Substitutions in an antibody Fv against a plant PDZ domain

The surface covered by this antibody lay on a PDZ domain-containing protein from flowering plants (Mesangiospermae). It was made mostly of loops, with stretches of helix and a little strand, and it mixed nonpolar side chains with basic residues and serines. Every structure and binding effect described here was predicted by computer, and none was measured at the bench.

The target: MKVWAADGLSFAVPIDSIVKIVENFKKNGRVVRPWLGLKMLDLNPMIIAQLKERSSSFPDVKNGVLVPMVTPGSPAERAGFRPGDVVVEFDGKLVESIKEIIDIMGDKVGVPFKVLVKRSNNVTVSLTVIPEEADSSR

The starting Fv: VH: QVELVQSGAEVKKPGESLKISCKGSGYNFTDDLIGWVRQAPGKGLEWMGIIDPNENIKRYSPSFQGQVTISADKSISTAYLQWSSLKASDTAMYYCATMPILRLVPSYWGQGTLVTVSS VL: DIALTQPASVSGSPGQSITISCTGTSSDVGLINSVSWYQQHPGKAPKLMIYDVSFRASGVSNRFSGSKSGNTASLTISGLQAEDEADYYCSSYIFELTLTVFGGGTKLTVL

Predicted structure:
């Protein structure tokens, strides 16, 4: 089994996710990874302060997951995600980290997820995203 | 100490393909985005596009959408800029630069790759 | 309509202070709040001098300072020296468009 180390600025693969990957392989004969087309970044108070300094319209959040980039043509773009969105709720659950989003999504492809984002000027938007299968180079 | 080392100068004819590279070191390559900038001889800086090497998310300036391909191979800390069919107007210096995700400002620049396209 | 406008050239004598302006054309985008400044000597890559309007990049002399007023950002070089002769670019990042914009550049001549 091959495991990729996560970086601090993108989609993380923690120890719990490694265990899920192994179990899915044993069950299905291959690993299925859902894909949204989001770059994500865990927020903390220092990052939030920096972003508020750069833009007065940055939403008033204490934590959450920032979306700095959205891949054109992705499930996330079709769902209405925009650069600068802060994910605060995923599938009805409050989230503070990328890890929590990964854990909720699991290996589900083609399953709609309701997502609440905080957007510029404190606008709250409800989005529905349907993950696709990752790794089109399989 | 952050470094971006670009591939060497290229002399090409119109219609030829080309892929130039930008190799990063001295930082976690996947922590930063990589931007590409064009500078035609005697002209100013032109933004071409950006890539997140970890997620393979890329965005192009409208002027360059469909004109070039930006890609990356994070396993060797390298970003690429590629043309399928060069034009004489592609003659320019091409720079890559790091863009820390928290700042999103081209910060450390490669030395540049001069591409000359002439018949 | 998004652009950063710079004068084509400025000049000054050694020891003087000079200012290079960078004016945004759109008030709705906040272009001036994220301005960075680059120095480029002939044949060399650009070097980041100032980011986020007024913060000096590592290793940049305190003779270089940045400021803003209204919809105009400014780079000020005090104690002008011969080696300051270069092209200077302002730049801004538009988060909502995932787009970097450069000004047209200002050639600084040291007389």
């Amino acid at each position: 089994m091959k495991v990729w180390a996560a970086d601090g600025l993108s989609f993380a693969v923690p120890i719990d996710s490694i265990v899920k990957i192994v179990e899915n392989f044993k069950k299905n004969g291959r690993v299925v990874r859902p894909w949204l087309g989001l770059k994500m970044l865990d927020l903390n108070p220092m990052i939030i302060a920096q972003l508020k300094e750069r833009s007065s319209s940055f939403p008033d959040v204490k934590n959450g997951v920032l979306v700095p980039m959205v891949t054109p043509g992705s499930p996330a773009e079709r769902a209405g995600f925009r650069p600068g969105d802060v994910v605060v709720e995923f599938d009805g659950k409050l989230v503070e980290s990328i890890k929590e989003i990964i854990d909720i999504m699991g290996d589900k492809v083609g399953v709609p997820f309701k997502v609440l984002v905080k957007r510029s000027n404190n606008v709250t938007v409800s989005l529905t995203v349907i993950p696709e299968e990752a790794d089109s180079s399989r | 100490q952050v470094e971006l080392v670009q591939s060497g100068a290229e002399v090409k004819k119109p219609g030829e393909s080309l892929k130039i590279s930008c190799k990063g070191s001295g930082y976690n390559f996947t922590d930063d985005l990589i931007g590409w900038v064009r500078q035609a001889p005697g002209k100013g800086l032109e933004w071409m596009g950006i890539i997140d090497p970890n997620e393979n998310i890329k965005r192009y300036s409208p002027s360059f959408q469909g004109q070039v391909t930006i890609s990356a191979d994070k396993s060797i800390s390298t970003a690429y800029l590629q043309w399928s069919s060069l034009k004489a107007s592609d003659t320019a210096m091409y720079y890559c630069a790091t863009m820390p995700i928290l700042r999103l400002v081209p910060s450390y620049w490669g030395q540049g790759t001069l591409v000359t396209v002439s018949s | 309509d998004i652009a950063l406008t710079q004068p084509a050239s400025v000049s000054g004598s050694p020891g003087q202070s000079i200012t290079i302006s960078c004016t945004g054309t759109s008030s709705d985008v906040g272009l001036i709040n994220s301005v960075s400044w680059y120095q480029q000597h002939p044949g060399k890559a650009p070097k980041l001098m100032i980011y986020d309007v007024s913060f000096r990049a590592s290793g940049v002399s305190n003779r270089f300072s940045g400021s803003k007023s209204g919809n105009t950002a400014s780079l000020t070089i005090s104690g002008l020296q011969a080696e300051d002769e270069a092209d200077y670019y302002c730049s801004s990042y538009i988060f909502e468009l995932t787009l970097t914009v450069f000004g047209g550049g200002t050639k600084l001549t040291v007389l």

Binder residues carry the label VH or VL, and numbering is sequential along each chain. Each mutant was built on the best design so far, called the template, and compared with it.

1. The first mutant was VH D32S/VL E96D. VH D32 had no lasting contact with the target, and VL E96 only grazed target P83 and S120. In our computational screen, the pair was predicted to weaken binding, and it was dropped. The mutant could not be placed reliably on the target, and such sparse original contacts did not explain the loss.

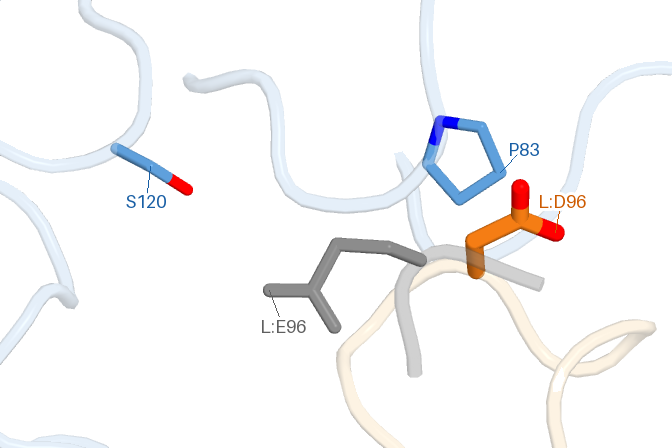
VL E96D is shown with the old side chain in gray, the new one in orange, and target P83 and S120 in blue. Throughout, dashed lines are the polar contacts of just the one model drawn; a bond that most other predictions lack is treated as absent in the text.

2. Next came VH R103P/VL G30D. VH R103 made a backbone hydrogen bond to target R54, while VL G30 had no steady partner. Predicted affinity improved, and this mutant became the template. The proline kept the backbone bond, and VL D30 lay against target S55 and hydrogen-bonded to S56, including its backbone. VH I101 also gained contact with target K39, and VL N33 with target R54. A carboxylate plausibly suited the serine loop's hydrogen-bond donors, though neither substitution was tested alone.

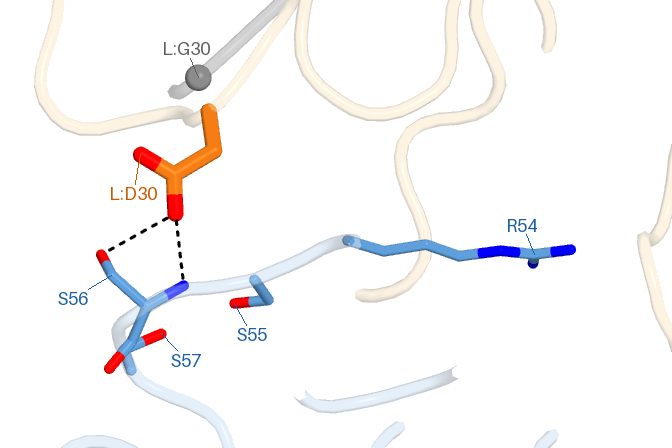
VL G30D is shown with target R54, S55, S56 and S57.

3. VH N54E/E55F replaced residues that brushed target R138 and K39, respectively. This variant was modelled to engage the target less strongly than the template did, and was set aside. No dependable binding geometry emerged. Losing an acid near target K39 may have mattered, but the contacts left the cause open.

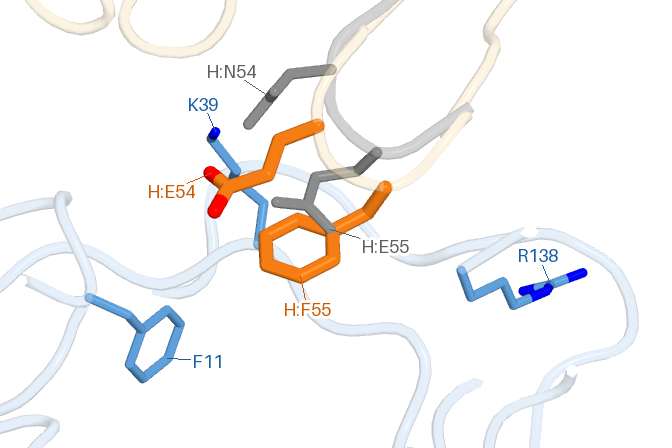
VH N54E/E55F is shown with target F11, K39 and R138.

4. In VL D30Y/E96Y, the aspartate had held target S55 and S56, and the glutamate had skimmed target S55, S57, P83 and S120. Set against the template, the pair was predicted to underperform it. With no reliable complex to inspect, we could only infer that two bulky rings were poor replacements for acids beside this polar loop.

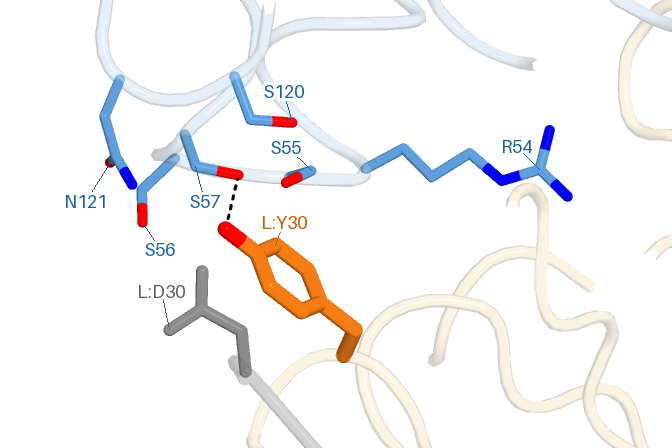
VL D30Y is shown with target R54 to S57, S120 and N121.

5. VL D30N/F95Y changed the same aspartate at the serine loop, along with a phenylalanine resting on target L66 and P68. Relative to the template, it seemed in the calculations to disfavor complex formation. Its placement was uncertain. Either removing the charge or adding a hydroxyl at a nonpolar patch could have been responsible.

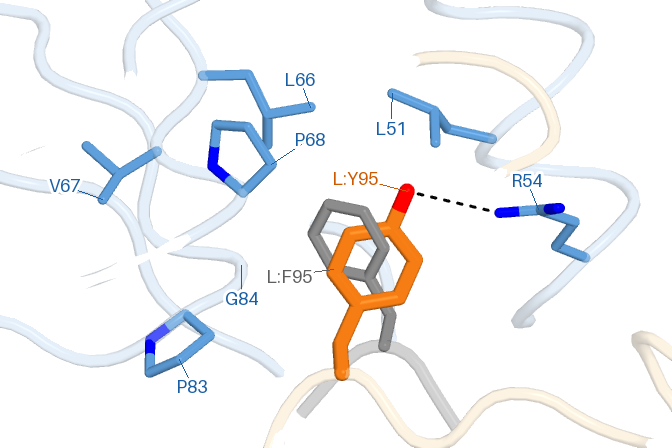
VL F95Y is shown with target L51, L66, P68, P83 and G84.

6. We then came to VH I101M/VL N33K. The isoleucine touched target K39 and L41, and the asparagine lay against target R54 and hydrogen-bonded to its backbone. In summary, this was a predicted setback, and the template stood. No trustworthy complex resulted. A lysine beside target R54 may have brought like charges together, although the methionine's share was unknown.

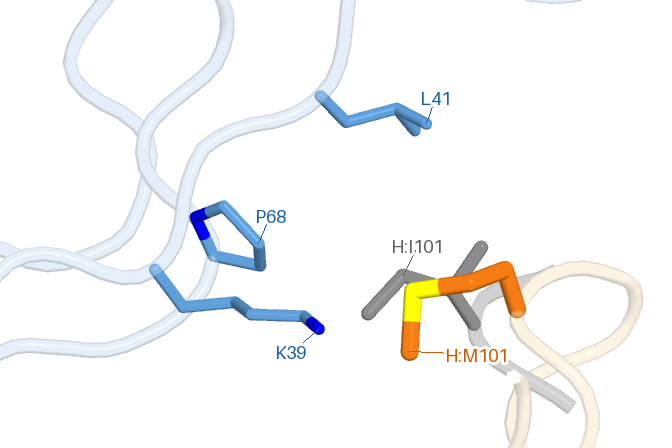
VH I101M, laid onto the earlier design's pose, is shown with target K39, L41 and P68.

7. VL D52Y/F95W altered the salt-bridge partner of target R54 and the ring on target L66 and P68. Our screen predicted weaker binding, so the pair was discarded. The model found no convincing placement, leaving two suspects: the missing charge pair and the larger ring.

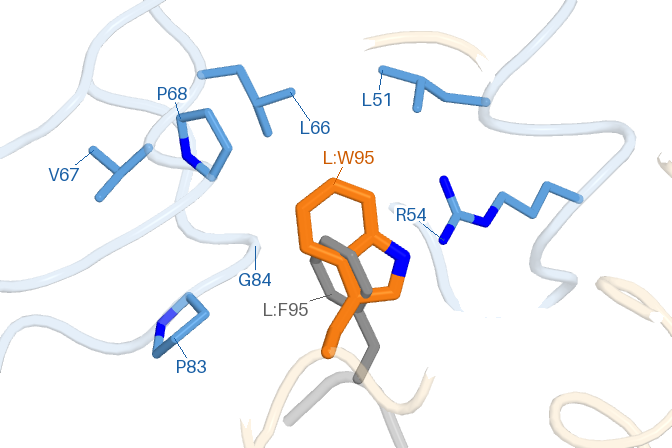
VL F95W, from the double mutant, is shown with target L51, R54, L66 and P68.

8. VL F95W was then made alone, again replacing the ring on target L66 and P68. Computed affinity was roughly maintained, and the template kept its phenylalanine. Tryptophan held both contacts and reached target L51, while VH P100 met target W4. The larger ring thus seemed tolerated, which pointed to VL D52Y as the likelier problem in the previous mutant.

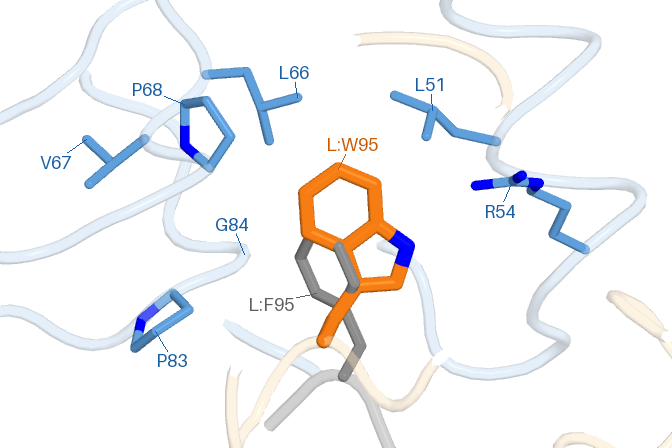
VL F95W alone is shown with target L51, L66, P68, P83 and G84.

9. VL F95M exchanged that ring on target L66 and P68 for an unbranched side chain. This variant was predicted to engage the target far more strongly than the template did, and replaced it. Methionine touched target L66, P68, P83 and G84, as phenylalanine had in the starting design, and VH P103 and VL Y51 met target W4. The gain belonged to this one substitution, probably because a flexible nonpolar chain fitted the patch better than a rigid ring.

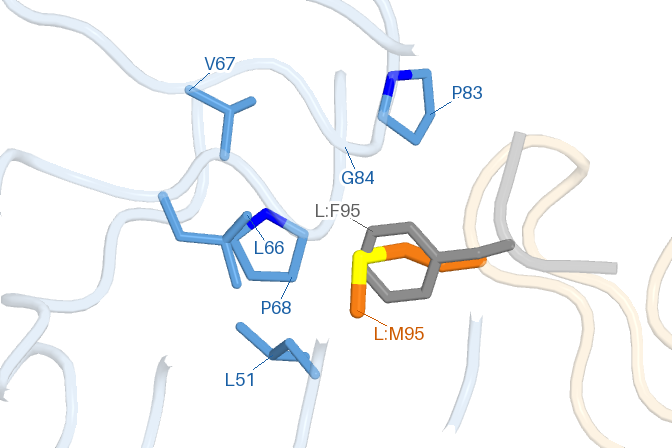
VL F95M is shown with target L66, P68, P83 and G84.

10. In VH K58I/VL F55K, the lysine had grazed target P72 and the phenylalanine had leaned on target K2. The pair was predicted to outperform the template and was carried forward. The Fv shifted, with VH I58 still only brushing target P72, VL K55 just reaching target E53, and VH P103 leaving target W4. A lysine near an acid may have helped, but these faint contacts did not really explain the gain.

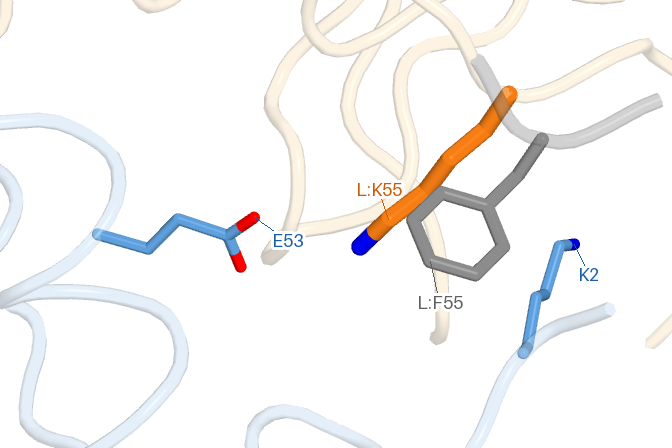
VL F55K is shown with target K2 and E53.

11. VH I101Y/L102R changed CDR-H3, where the isoleucine met target K39 and P68 and the leucine met target I47. Relative to the template, it appeared to disfavor the modelled complex, and was not kept. In a shifted pose, tyrosine retained the isoleucine's partners, arginine lay against target M46 and Q50, and VL S34 reached target R54. Giving up the nonpolar contact with target I47 was one plausible cost.

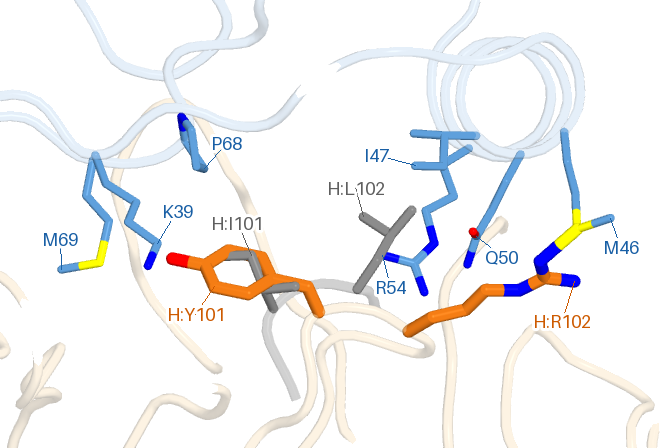
VH I101Y/L102R is shown with target K39, M46, I47, Q50 and P68.

12. VH D52A/VL D52Q replaced the aspartates that formed salt bridges with target K39 and R54, respectively. Overall, the prediction was a roughly neutral change, and the aspartates stayed. As the Fv moved, VH A52 touched target M69, VL Q52 hydrogen-bonded to target E53, and VH E55 took over the bridge to target K39. These replacements probably compensated, so neither aspartate appeared indispensable.

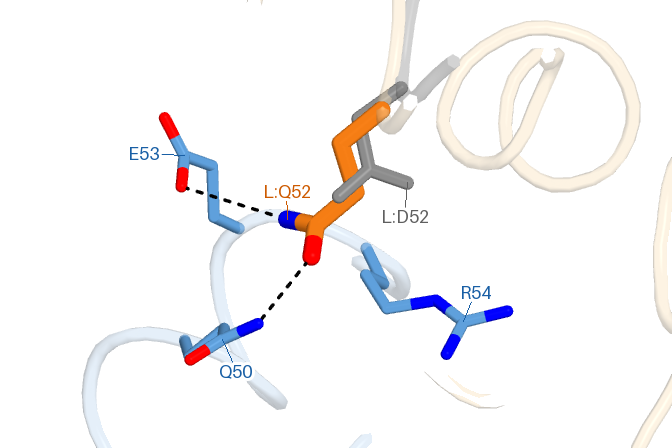
VL D52Q is shown with target Q50, E53 and R54.

13. VH R59V/P103R changed an arginine lying on target P72 and reverted the proline whose backbone bonded to target R54. Expected affinity rose, giving a new template. The pose adjusted, valine kept the contact with target P72, and VH R103 only skimmed target R54, whose hydrogen bond passed to the backbone of VH L102. A compact nonpolar group may have suited the target's proline, but the two effects were not separated.

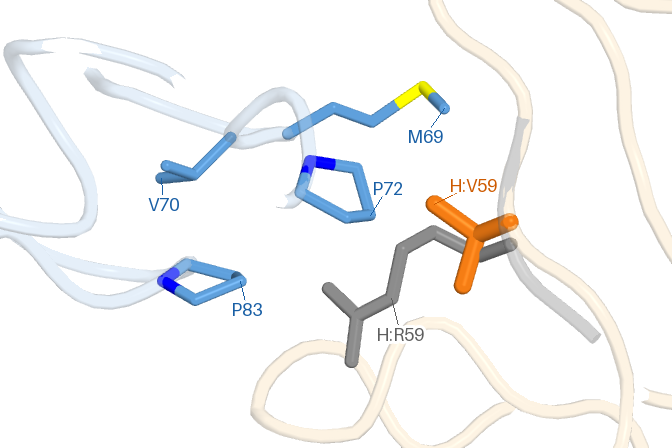
VH R59V is shown with target M69, V70, P72 and P83.

14. In VL V53A/M95W, the valine had no regular target contact, while the methionine spanned target L66, P68, P83 and G84. The variant was computed to bind less strongly than the template, which stayed. In an altered pose, VL A53 remained out of contact and tryptophan kept only target L66 and P68. VL N33 lost its packing against target R54, although VH L102 gained target L41. This was consistent with methionine fitting better than a ring.

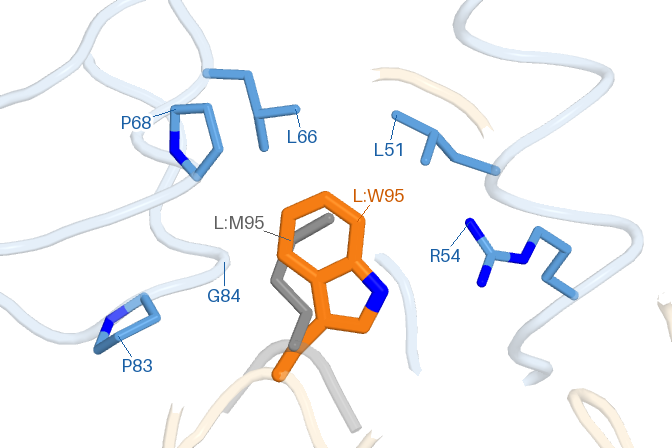
VL M95W is shown with target L66, P68, P83 and G84.

15. VH N54M/VL T98V replaced an asparagine by now without a steady partner and a threonine resting on target M69. It was predicted to roughly match the template and was not adopted. VH M54 found no partner either, VL V98 touched target M69 and P83, and VL E96 hydrogen-bonded to target S120. However, the pose moved, parting VH V59 from target P72 and VL M95 from target P68 and P83. Gains and losses may have cancelled.

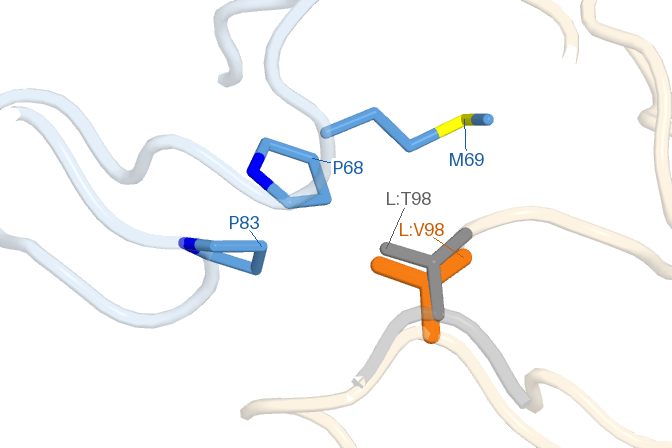
VL T98V is shown with target P68, M69 and P83.

16. In VH I57Y/VL S58F, the isoleucine had sat among target K39, M69 and T71, and the serine had no stable contact. Relative to the template, the pair seemed in the model to disfavor complex formation strongly. Tyrosine covered target M69 through P72 and hydrogen-bonded to the backbone of V70, while VL F58 stayed unengaged. But the Fv shifted, and VH V59, VL M95 and VL T98 lost target P72, P68 and M69, respectively. The large tyrosine may have levered its neighbors away.

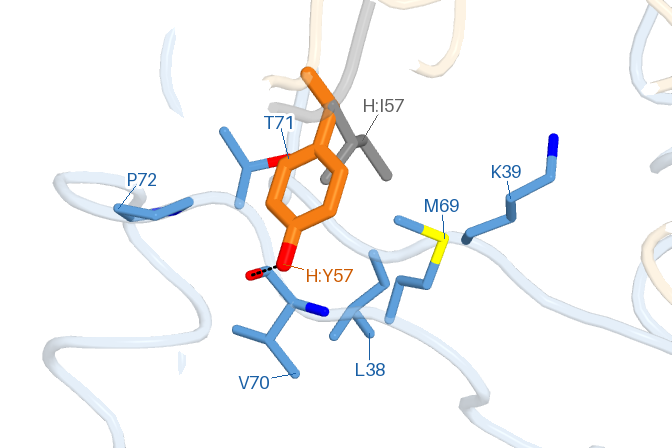
VH I57Y is shown with target K39, M69, V70, T71 and P72.

17. VH D31F/D52Y replaced one aspartate touching target L9 and another salt-bridged to target K39. The result was a large predicted setback, and the template was retained. No reliable arrangement was found. Since alanine at VH 52 had been tolerated in another pair, aromatic bulk at either site seemed a likelier cause than the loss of that charge alone.

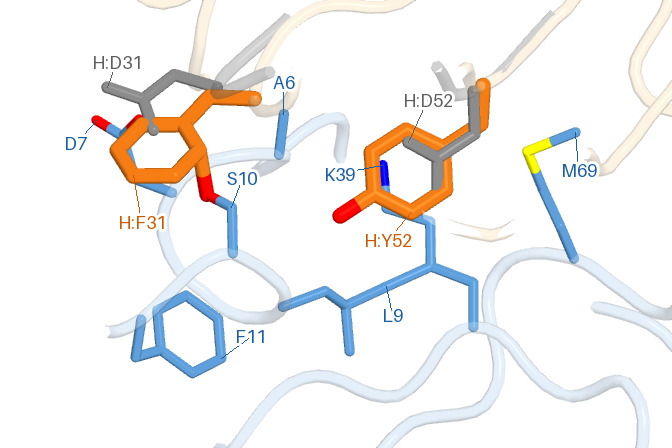
VH D31F/D52Y is shown with target L9, F11, K39 and M69.

The best design overall was mutant 13, which was predicted to bind far better than the starting Fv. It carried VH K58I/R59V and VL G30D/F55K/F95M, with VH 103 back to arginine.

Its sequence: VH: QVELVQSGAEVKKPGESLKISCKGSGYNFTDDLIGWVRQAPGKGLEWMGIIDPNENIIVYSPSFQGQVTISADKSISTAYLQWSSLKASDTAMYYCATMPILRLVPSYWGQGTLVTVSS VL: DIALTQPASVSGSPGQSITISCTGTSSDVDLINSVSWYQQHPGKAPKLMIYDVSKRASGVSNRFSGSKSGNTASLTISGLQAEDEADYYCSSYIMELTLTVFGGGTKLTVL

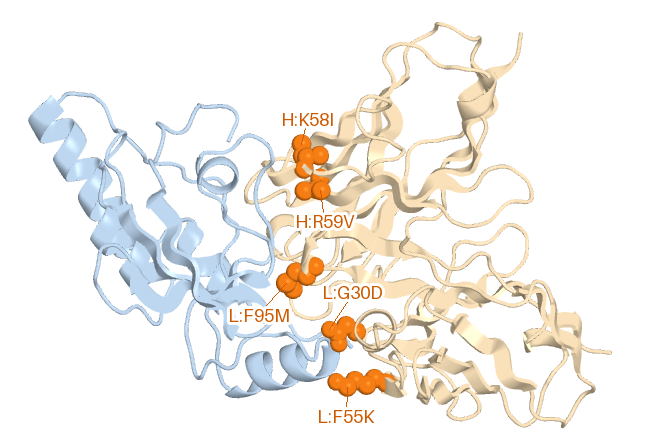
The whole final complex is shown with the target in pale blue, the binder in pale orange, and side chains that differ from the start as orange spheres.

So what did this target want from a binder? The predictions favored aliphatic side chains over its nonpolar surface. The clearest case was methionine at VL 95, against target L66, P68, P83 and G84. Nearby, VH L33, VH I57 and VL T98 gathered around target M69, while VH V59 met target P72, VH I101 met target K39 and P68, and VH L102 met target I47.

At the polar sites, the favored design offered hydrogen-bond acceptors and opposite charges. VL D30 faced target S55 and S56, VH D52 paired with target K39, and VL D52 paired with target R54, beside the small polar VL N33 and S34. The two salt-bridging aspartates looked replaceable when other polar contacts took over.

The predictions argued against aromatic rings at VH 52, VH 57, VL 30 and VL 52, and against positive charges at VL 33 and VH 102, though all of these warnings came from paired substitutions. They favored side chains that fitted while leaving their neighbors in place, and extra contacts from a larger residue were no guarantee of better predicted binding.